The starting design is a nanobody (VHH) modelled against the thiamin-binding domain-containing thiamin pyrophosphokinase protein of Candidatus Atribacteria bacterium 4572_76.

Target: MTAFIKEPGLEMGIIEREKIFFRKIGAGLSLIPLDEKVSGVTITGCKYSLEAGSLLRYKTRGISNIIEQEKAVITVENGLLSYVLNNDISSSTIPD

Starting design: QVQLQESGGGLVQAGGSLRLSCAASGRLSSFPNVGWFRQAPGKEREFVAAIEWSGGSTYDADSVKGRFAISRDNAKNTVYLQMNSLKPEDTAVYYCAASGYNVRYESREFYQYWGQGTQVTVSS

Predicted starting complex, target first:
């Protein structure tokens, strides 16, 4: 399981093995490697898929995605991966 | 969602040149990286070259460095692969691919959109 921080419209945490997001369609999702190499990273339910990819800290601070399905799953085989979920699409209904 | 279509493949003699084109149904400028992979019979699909759309930076595999050049034409929404000094080991199906990830990628698992491929055969 992971430790995380929540603010309005923002969620942050750490993925050791698996993180599942439910009902977050449209949310922005950033994944940041916390180790030099994080391997076996698999992403489903998002706009851009990844299967058993390696994220390297020296190449970038992270990768960005968008959740597109009711269930989005991130798995990691080795290393620590952090995430930032920006769910800033909550209702913008104009009050009467 | 983008559909990619390669063209320009064919039979060419060793030492010759060929230019591949990749056309797209959607704006290629929407993808941080667009590139080329190839797959020879009995081998895994391998990276050839890519262009980072912002800034136009290119990168290529060591096996083709100095011989192949990737380029783009924003107005025509097209990416090209100029292949010079072709060798029989360049024989493969060549695939155009696009990635939504904004990181320099040489591994196929980071590319989400693929064309059908075009055959390049280099005779000795």
């Amino acid at each position: 399981m992971t430790a995380f921080i929540k603010e309005p419209g923002l969620e942050m945490g750490i993925i050791e093995r698996e993180k599942i997001f439910f009902r977050k369609i449209g949310a922005g999702l950033s994944l940041i490697p916390l180790d030099e190499k994080v391997s076996g990273v698999t992403i489903t339910g998002c706009k851009y898929s990844l299967e058993a990819g390696s994220l390297l800290r020296y190449k970038t601070r992270g990768i960005s995605n968008i959740i597109e399905q009711e269930k989005a799953v991130i798995t990691v085989e080795n290393g620590l991966l952090s995430y930032v979920l920006n769910n800033d699409i909550s209702s913008s209904t104009i009050p009467d | 969602q983008v559909q990619l279509q390669e063209s320009g493949g064919g039979l060419v003699q060793a030492g010759g040149s060929l230019r591949l084109s990749c056309a797209a149904s959607g704006r290629l400028s929407s993808f941080p990286n667009v590139g080329w992979f190839r797959q020879a019979p009995g081998k895994e699909r391998e990276f050839v070259a890519a262009i980072e759309w912002s800034g136009g930076s290119t990168y290529d595999a060591d096996s083709v460095k100095g011989r192949f050049a990737i380029s783009r034409d924003n107005a025509k929404n097209t990416v090209y692969l100029q292949m010079n000094s072709l060798k029989p080991e360049d024989t493969a199906v060549y695939y155009c691919a696009a990635s939504g990830y904004n990181v320099r990628y040489e591994s196929r698992e980071f590319y989400q959109y693929w064309g059908q491929g075009t055959q390049v055969t280099v005779s000795s």

Numbering runs sequentially along each chain rather than by an antibody scheme. The binder sits on a patch of strands and loops through CDR3. Its Y101 and Q112 meet target Y48 and S49, V103 rests on target T60, E109 on L50 and G53, and F110 on L50 and L55. All structures and outcomes here are computed, with no experimental confirmation.

Mutations are always in the binder, and the residues they touch are the target's. Each mutant is made from, and compared with, the current lead.

Problem: R104, in CDR3, only grazes K59. Is predicted binding enhanced by R104Y?

Solution: Yes, enhanced, and this mutant becomes the current lead. Y104 lies against L55, L56, K59, T60 and I63 and hydrogen-bonds to the L56 backbone. Binder E106 gains a salt bridge with K59, and F110 reaches I63. An aromatic ring probably suits this largely nonpolar patch better than a positive charge beside a lysine.

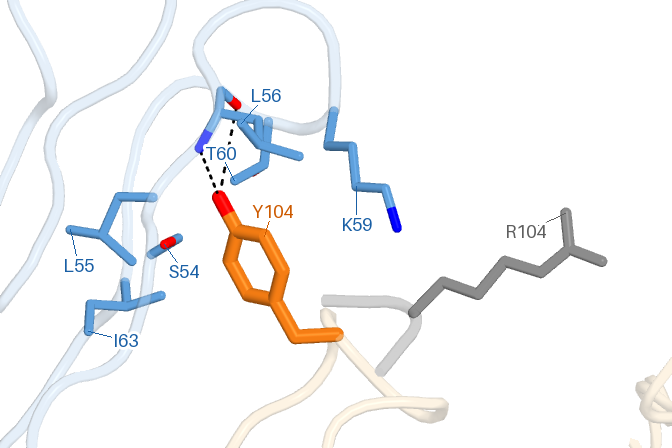
R104Y near target L55, L56, K59 and I63, with the old side chain gray, the new one orange and target residues blue. Throughout, dashed lines are the polar contacts of just the one model drawn; the discussion ignores those that don't recur across predictions.

Problem: Q112, in CDR3, rests on Y48 and hydrogen-bonds to the S49 backbone. Is predicted binding lost with Q112S?

Solution: Yes, it declines, and Q112 stays. Serine keeps both interactions and binder Y113 gains contact with Y48, so the contacts do not explain the drop.

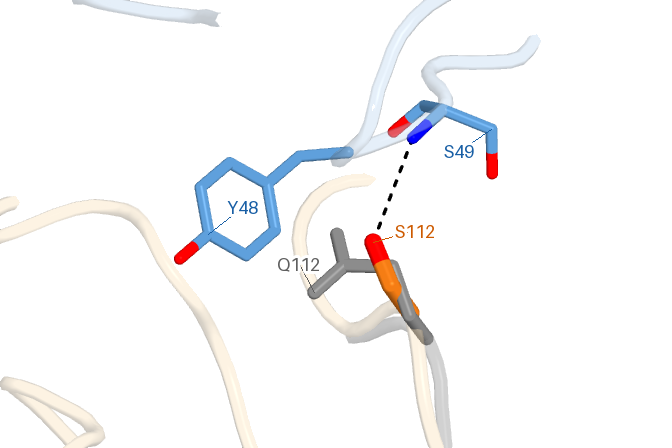
Q112S beside target Y48 and S49.

Problem: Y101 leans on Y48 and I63 and hydrogen-bonds to N65 and the backbone of Y48 and S49. Is Y101K worth synthesizing for tighter binding?

Solution: No, it is predicted to bind far worse, with no reliable placement on the target. A flexible, charged lysine probably cannot replace a ring among these hydrophobic side chains.

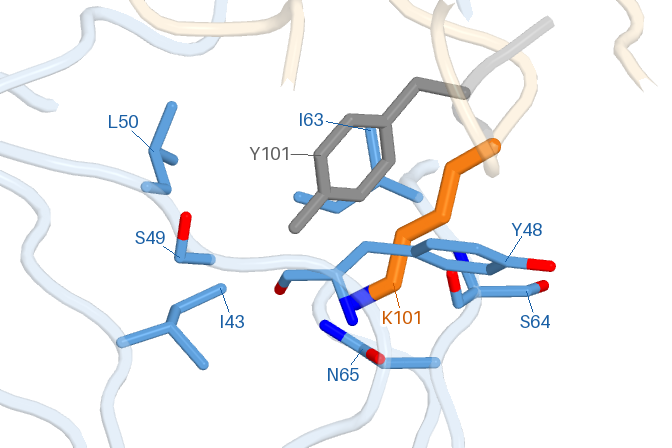
Y101K overlaid on the lead's pose, near target Y48, S49, I63 and N65.

Problem: Besides Y101 at Y48, the lead has V103 on T60, E106 paired with K59, and F110 on L50, L55 and I63. How would Y101L, V103L, E106Y and F110D change engagement?

Solution: They greatly weaken predicted engagement, leaving the pose uncertain. Putting aspartate against leucines looks costly, but two rings and a salt bridge go at once, so no single cause can be assigned.

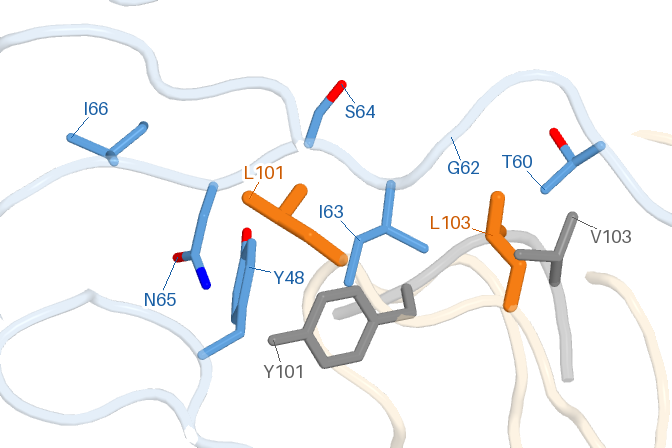
Y101L and V103L overlaid on the lead's pose, near target Y48, T60 and I63.

Problem: In CDR3, G100 brushes Y48 and E109 rests on G53, while Y101 and F110 cover hydrophobic side chains. What is the expected outcome of G100L, Y101I, E109N and F110H?

Solution: Probably much diminished binding, and no dependable pose emerges. Lost ring packing or crowding at position 100 could each contribute.

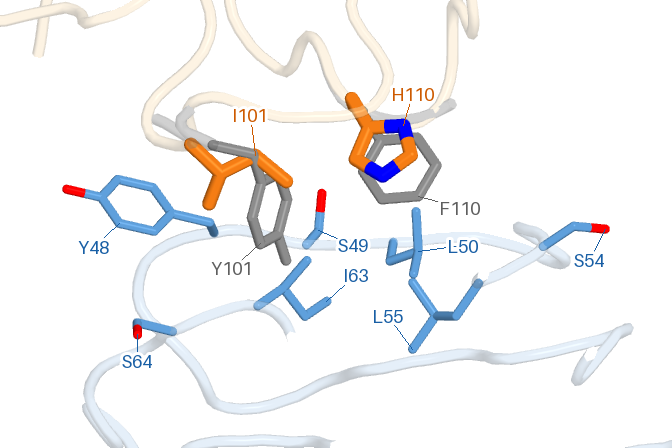
Y101I and F110H overlaid on the lead's pose, near target Y48, L50, L55 and I63.

Problem: G100 skims Y48, V103 touches T60, Y104 covers the L55 patch, and CDR3's S107 has no steady partner. Say we engineer in G100P, V103F, Y104G and S107D. Gain, loss, or no real change?

Solution: A large predicted loss, without a settled pose. Removing the Y104 ring and stiffening the loop with proline are both plausible causes.

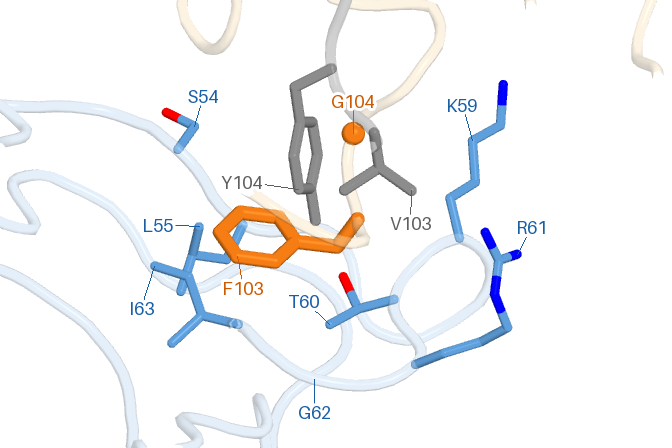
Y104G and V103F near target L55, K59, T60 and I63.

Problem: Y101, Y104 and F110 sit on Y48, L55 and their neighbours, and E109 on G53. Is predicted binding enhanced by Y101R, Y104N, E109Y and F110T?

Solution: No, sharply diminished, and the binder's position becomes unclear. Three contacting rings give way to polar side chains, which probably strips away much of the hydrophobic packing.

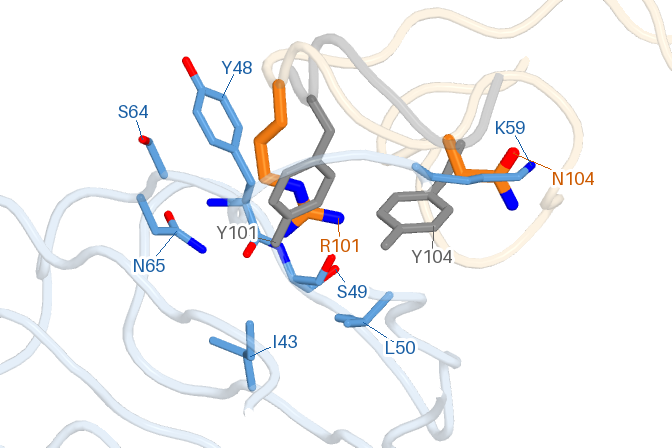
Y101R and Y104N overlaid on the lead's pose, near target Y48, L50 and K59.

Problem: Q112 still meets Y48 and the S49 backbone. Is predicted binding lost with Q112N?

Solution: Yes, it falls steeply, and no trustworthy pose remains. Asparagine keeps the amide but is one carbon shorter. Reach alone is an unlikely explanation, since the smaller serine keeps the contacts; the particular geometry of glutamine may matter.

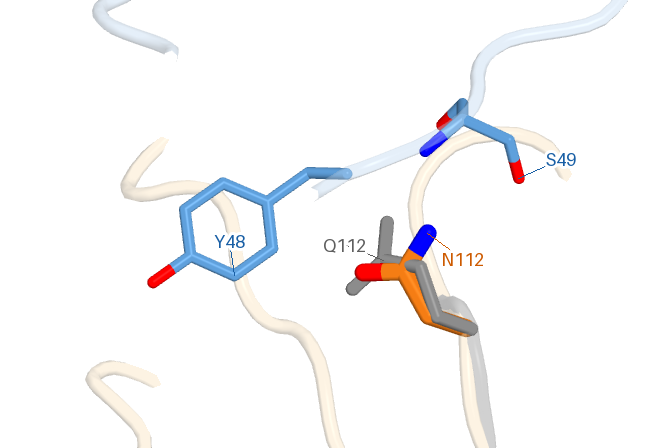
Q112N overlaid on the lead's pose, beside target Y48 and S49.

Problem: G100 makes only glancing contact with Y48. Is G100P alone worth synthesizing?

Solution: No, it is predicted to bind far worse, with no convincing pose. Glycine may permit a backbone shape or close approach that proline prevents. This mutation could by itself account for the earlier loss that included it.

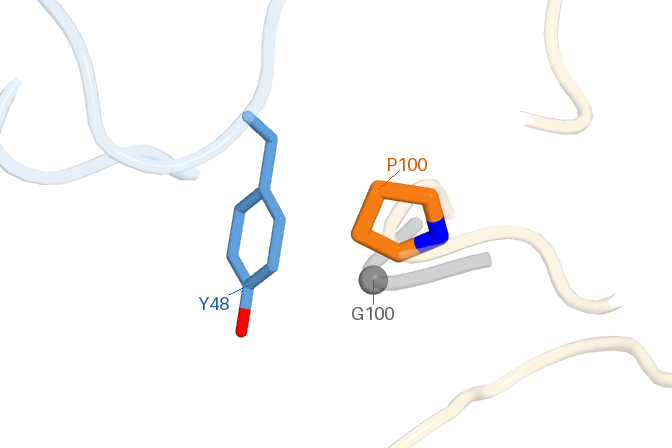
G100P beside target Y48.

Problem: Y101 makes its hydrogen bonds and ring contacts, neighbouring N102 has no steady partner, V103 touches T60, and E109 touches G53. How would Y101F, N102T, V103A and E109V change engagement?

Solution: They strengthen predicted engagement, and all four pass into the current lead. F101 gives up the hydrogen bonds but nestles against Y48, L50 and I63. A103 keeps T60, T102 remains free, V109 grazes L50, E51 and G53, and F110 loses I63. The ring at 101 seems to matter more than its hydroxyl, though credit for the gain cannot be divided.

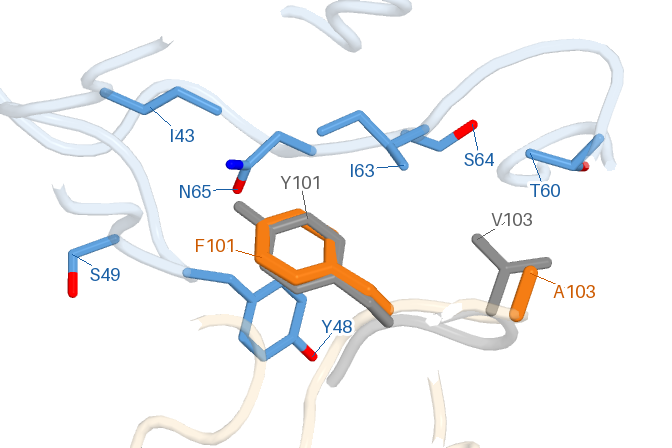
Y101F and V103A near target Y48, T60 and I63.

Problem: In CDR1, S30 brushes Y48 and P32 has no steady contact. In CDR3, E106 pairs with K59 and R108 is unengaged. What is the expected outcome of S30D, P32R, E106D and R108A?

Solution: Probably improved binding, making this the current lead. D106 keeps the salt bridge, D30 still only brushes Y48, and R32 and A108 find no steady partner. V109 now settles against L50, but these small changes leave the gain mostly unexplained.

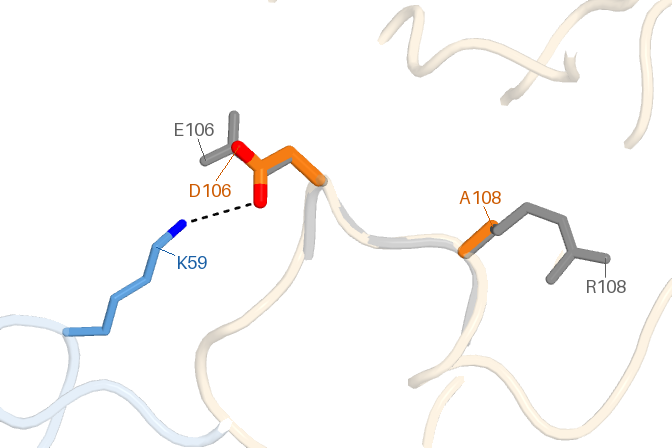
E106D and R108A with target K59.

Problem: D106 forms a salt bridge with K59. Say we engineer in D106F. Gain, loss, or no real change?

Solution: A predicted loss, so D106 stays. Phenylalanine lies against K59 but cannot pair with its charge, which suggests that an acid serves better here than added bulk.

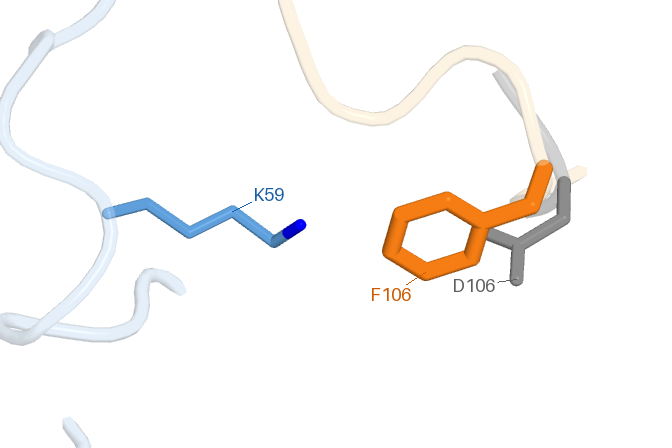
D106F beside target K59.

Problem: D30 and G100 skim Y48, Y104 covers L55 and K59, and D106 pairs with K59. Is predicted binding enhanced by D30R, G100D, Y104R and D106S?

Solution: No, greatly diminished, with no reliable pose. Restoring arginine beside K59 while removing the acid probably spoils the charge match, although the other two mutations may contribute.

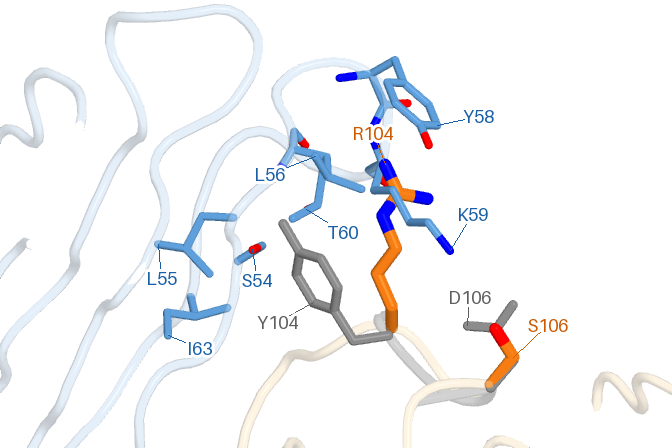
Y104R and D106S overlaid on the lead's pose, near target L55, L56 and K59.

Problem: D30 grazes Y48, F101 contacts Y48, S49, L50 and I63, V109 touches L50, and Q112 holds the S49 backbone. Is predicted binding lost with D30Y, F101L, V109R and Q112N?

Solution: Yes, it declines severely, and the placement is uncertain. Q112N alone was very damaging in an earlier lead, so this says little about the other three.

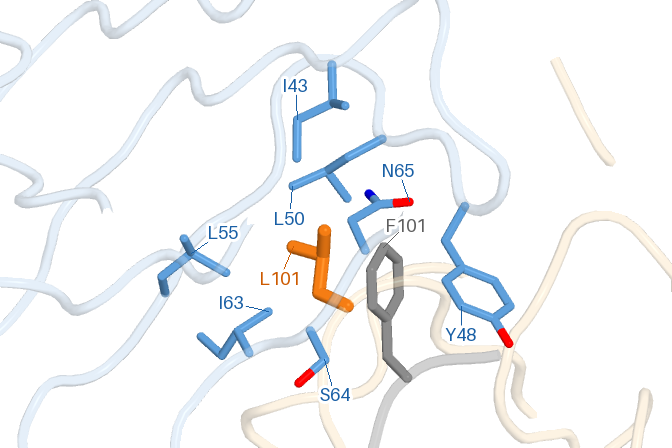
F101L near target I43, Y48, L50 and I63.

Problem: Neither S99 nor S107, both in CDR3, steadily touches the target. Is the mutant with S99G and S107D worth synthesizing?

Solution: Yes, likely worth it: predicted binding improves, and it becomes the current lead. Neither new residue makes steady contact, but the interface shifts. In CDR1, F31 meets Y48, while R32 rests on G62 and hydrogen-bonds to its backbone. F101 leaves L50 and I63, and A103 leaves T60. The effect is probably indirect, perhaps through a reshaped CDR3.

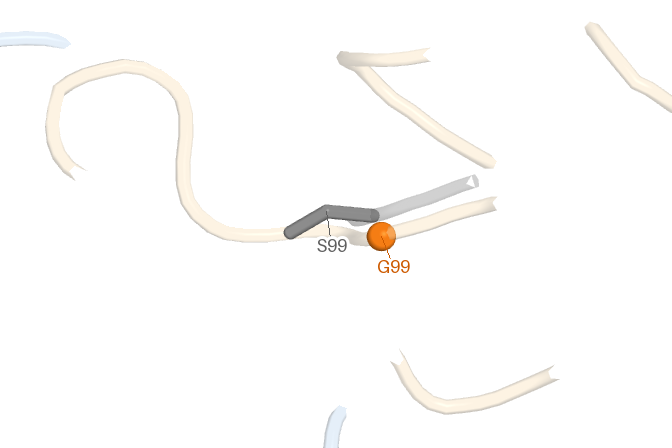
S99G, with no target residue close enough to draw.

Problem: D30 now forms a salt bridge with K47 and a backbone hydrogen bond to Y48. F101 lies on I43 and Y48, Y104 on L55 and K59, and D106 pairs with K59. How would D30N, F101D, Y104H and D106T change engagement?

Solution: They weaken predicted engagement drastically, and no clear pose survives. Both lysine partners go, and two hydrophobic contacts turn more polar, probably all adding to the loss.

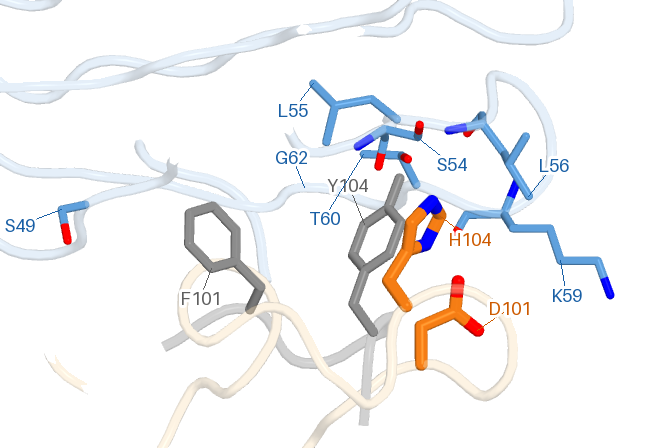
Y104H and F101D near target S49, L55, L56 and K59.

The best design overall is the lead that gained S99G and S107D. It also carries S30D, P32R, Y101F, N102T, V103A, R104Y, E106D, R108A and E109V. It is predicted to bind far better than the start, with a confidently modelled interface.

Final design: QVQLQESGGGLVQAGGSLRLSCAASGRLSDFRNVGWFRQAPGKEREFVAAIEWSGGSTYDADSVKGRFAISRDNAKNTVYLQMNSLKPEDTAVYYCAAGGFTAYYDDAVFYQYWGQGTQVTVSS

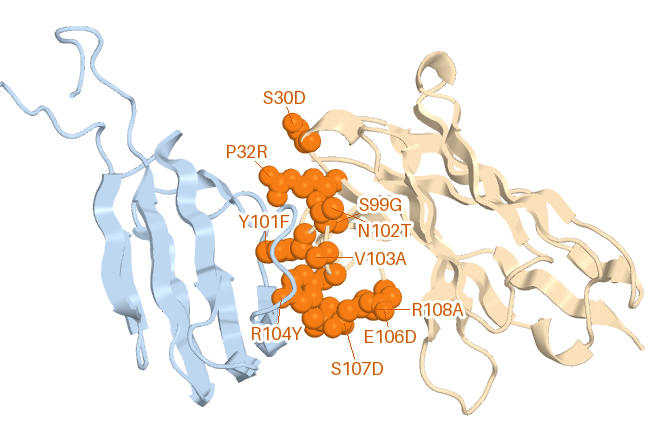
The final complex, with the target pale blue, the binder pale orange and side chains that differ from the start as orange spheres.

For this target, the predictions favor three aromatic rings in CDR3: F101 on target I43 and Y48, Y104 on L55 and K59 with a hydrogen bond to the L56 backbone, and F110 on L50 and L55. They also favor glycine at 100 and glutamine at 112, which holds the S49 backbone.

Around this core, they favor acids facing the target's positive charges: binder D106 with K59 and, less directly tested, D30 with K47 and CDR2's E52 with R61. Binder Y59, T102 and A103 also meet R61, while F31 and R32 extend the contact to target Y48, G62 and S64.

The single mutations argue against lysine at 101, proline at 100, serine or asparagine at 112, arginine at 104 and phenylalanine at 106. Polar replacements for F110 also look unpromising, though they appear only alongside other mutations.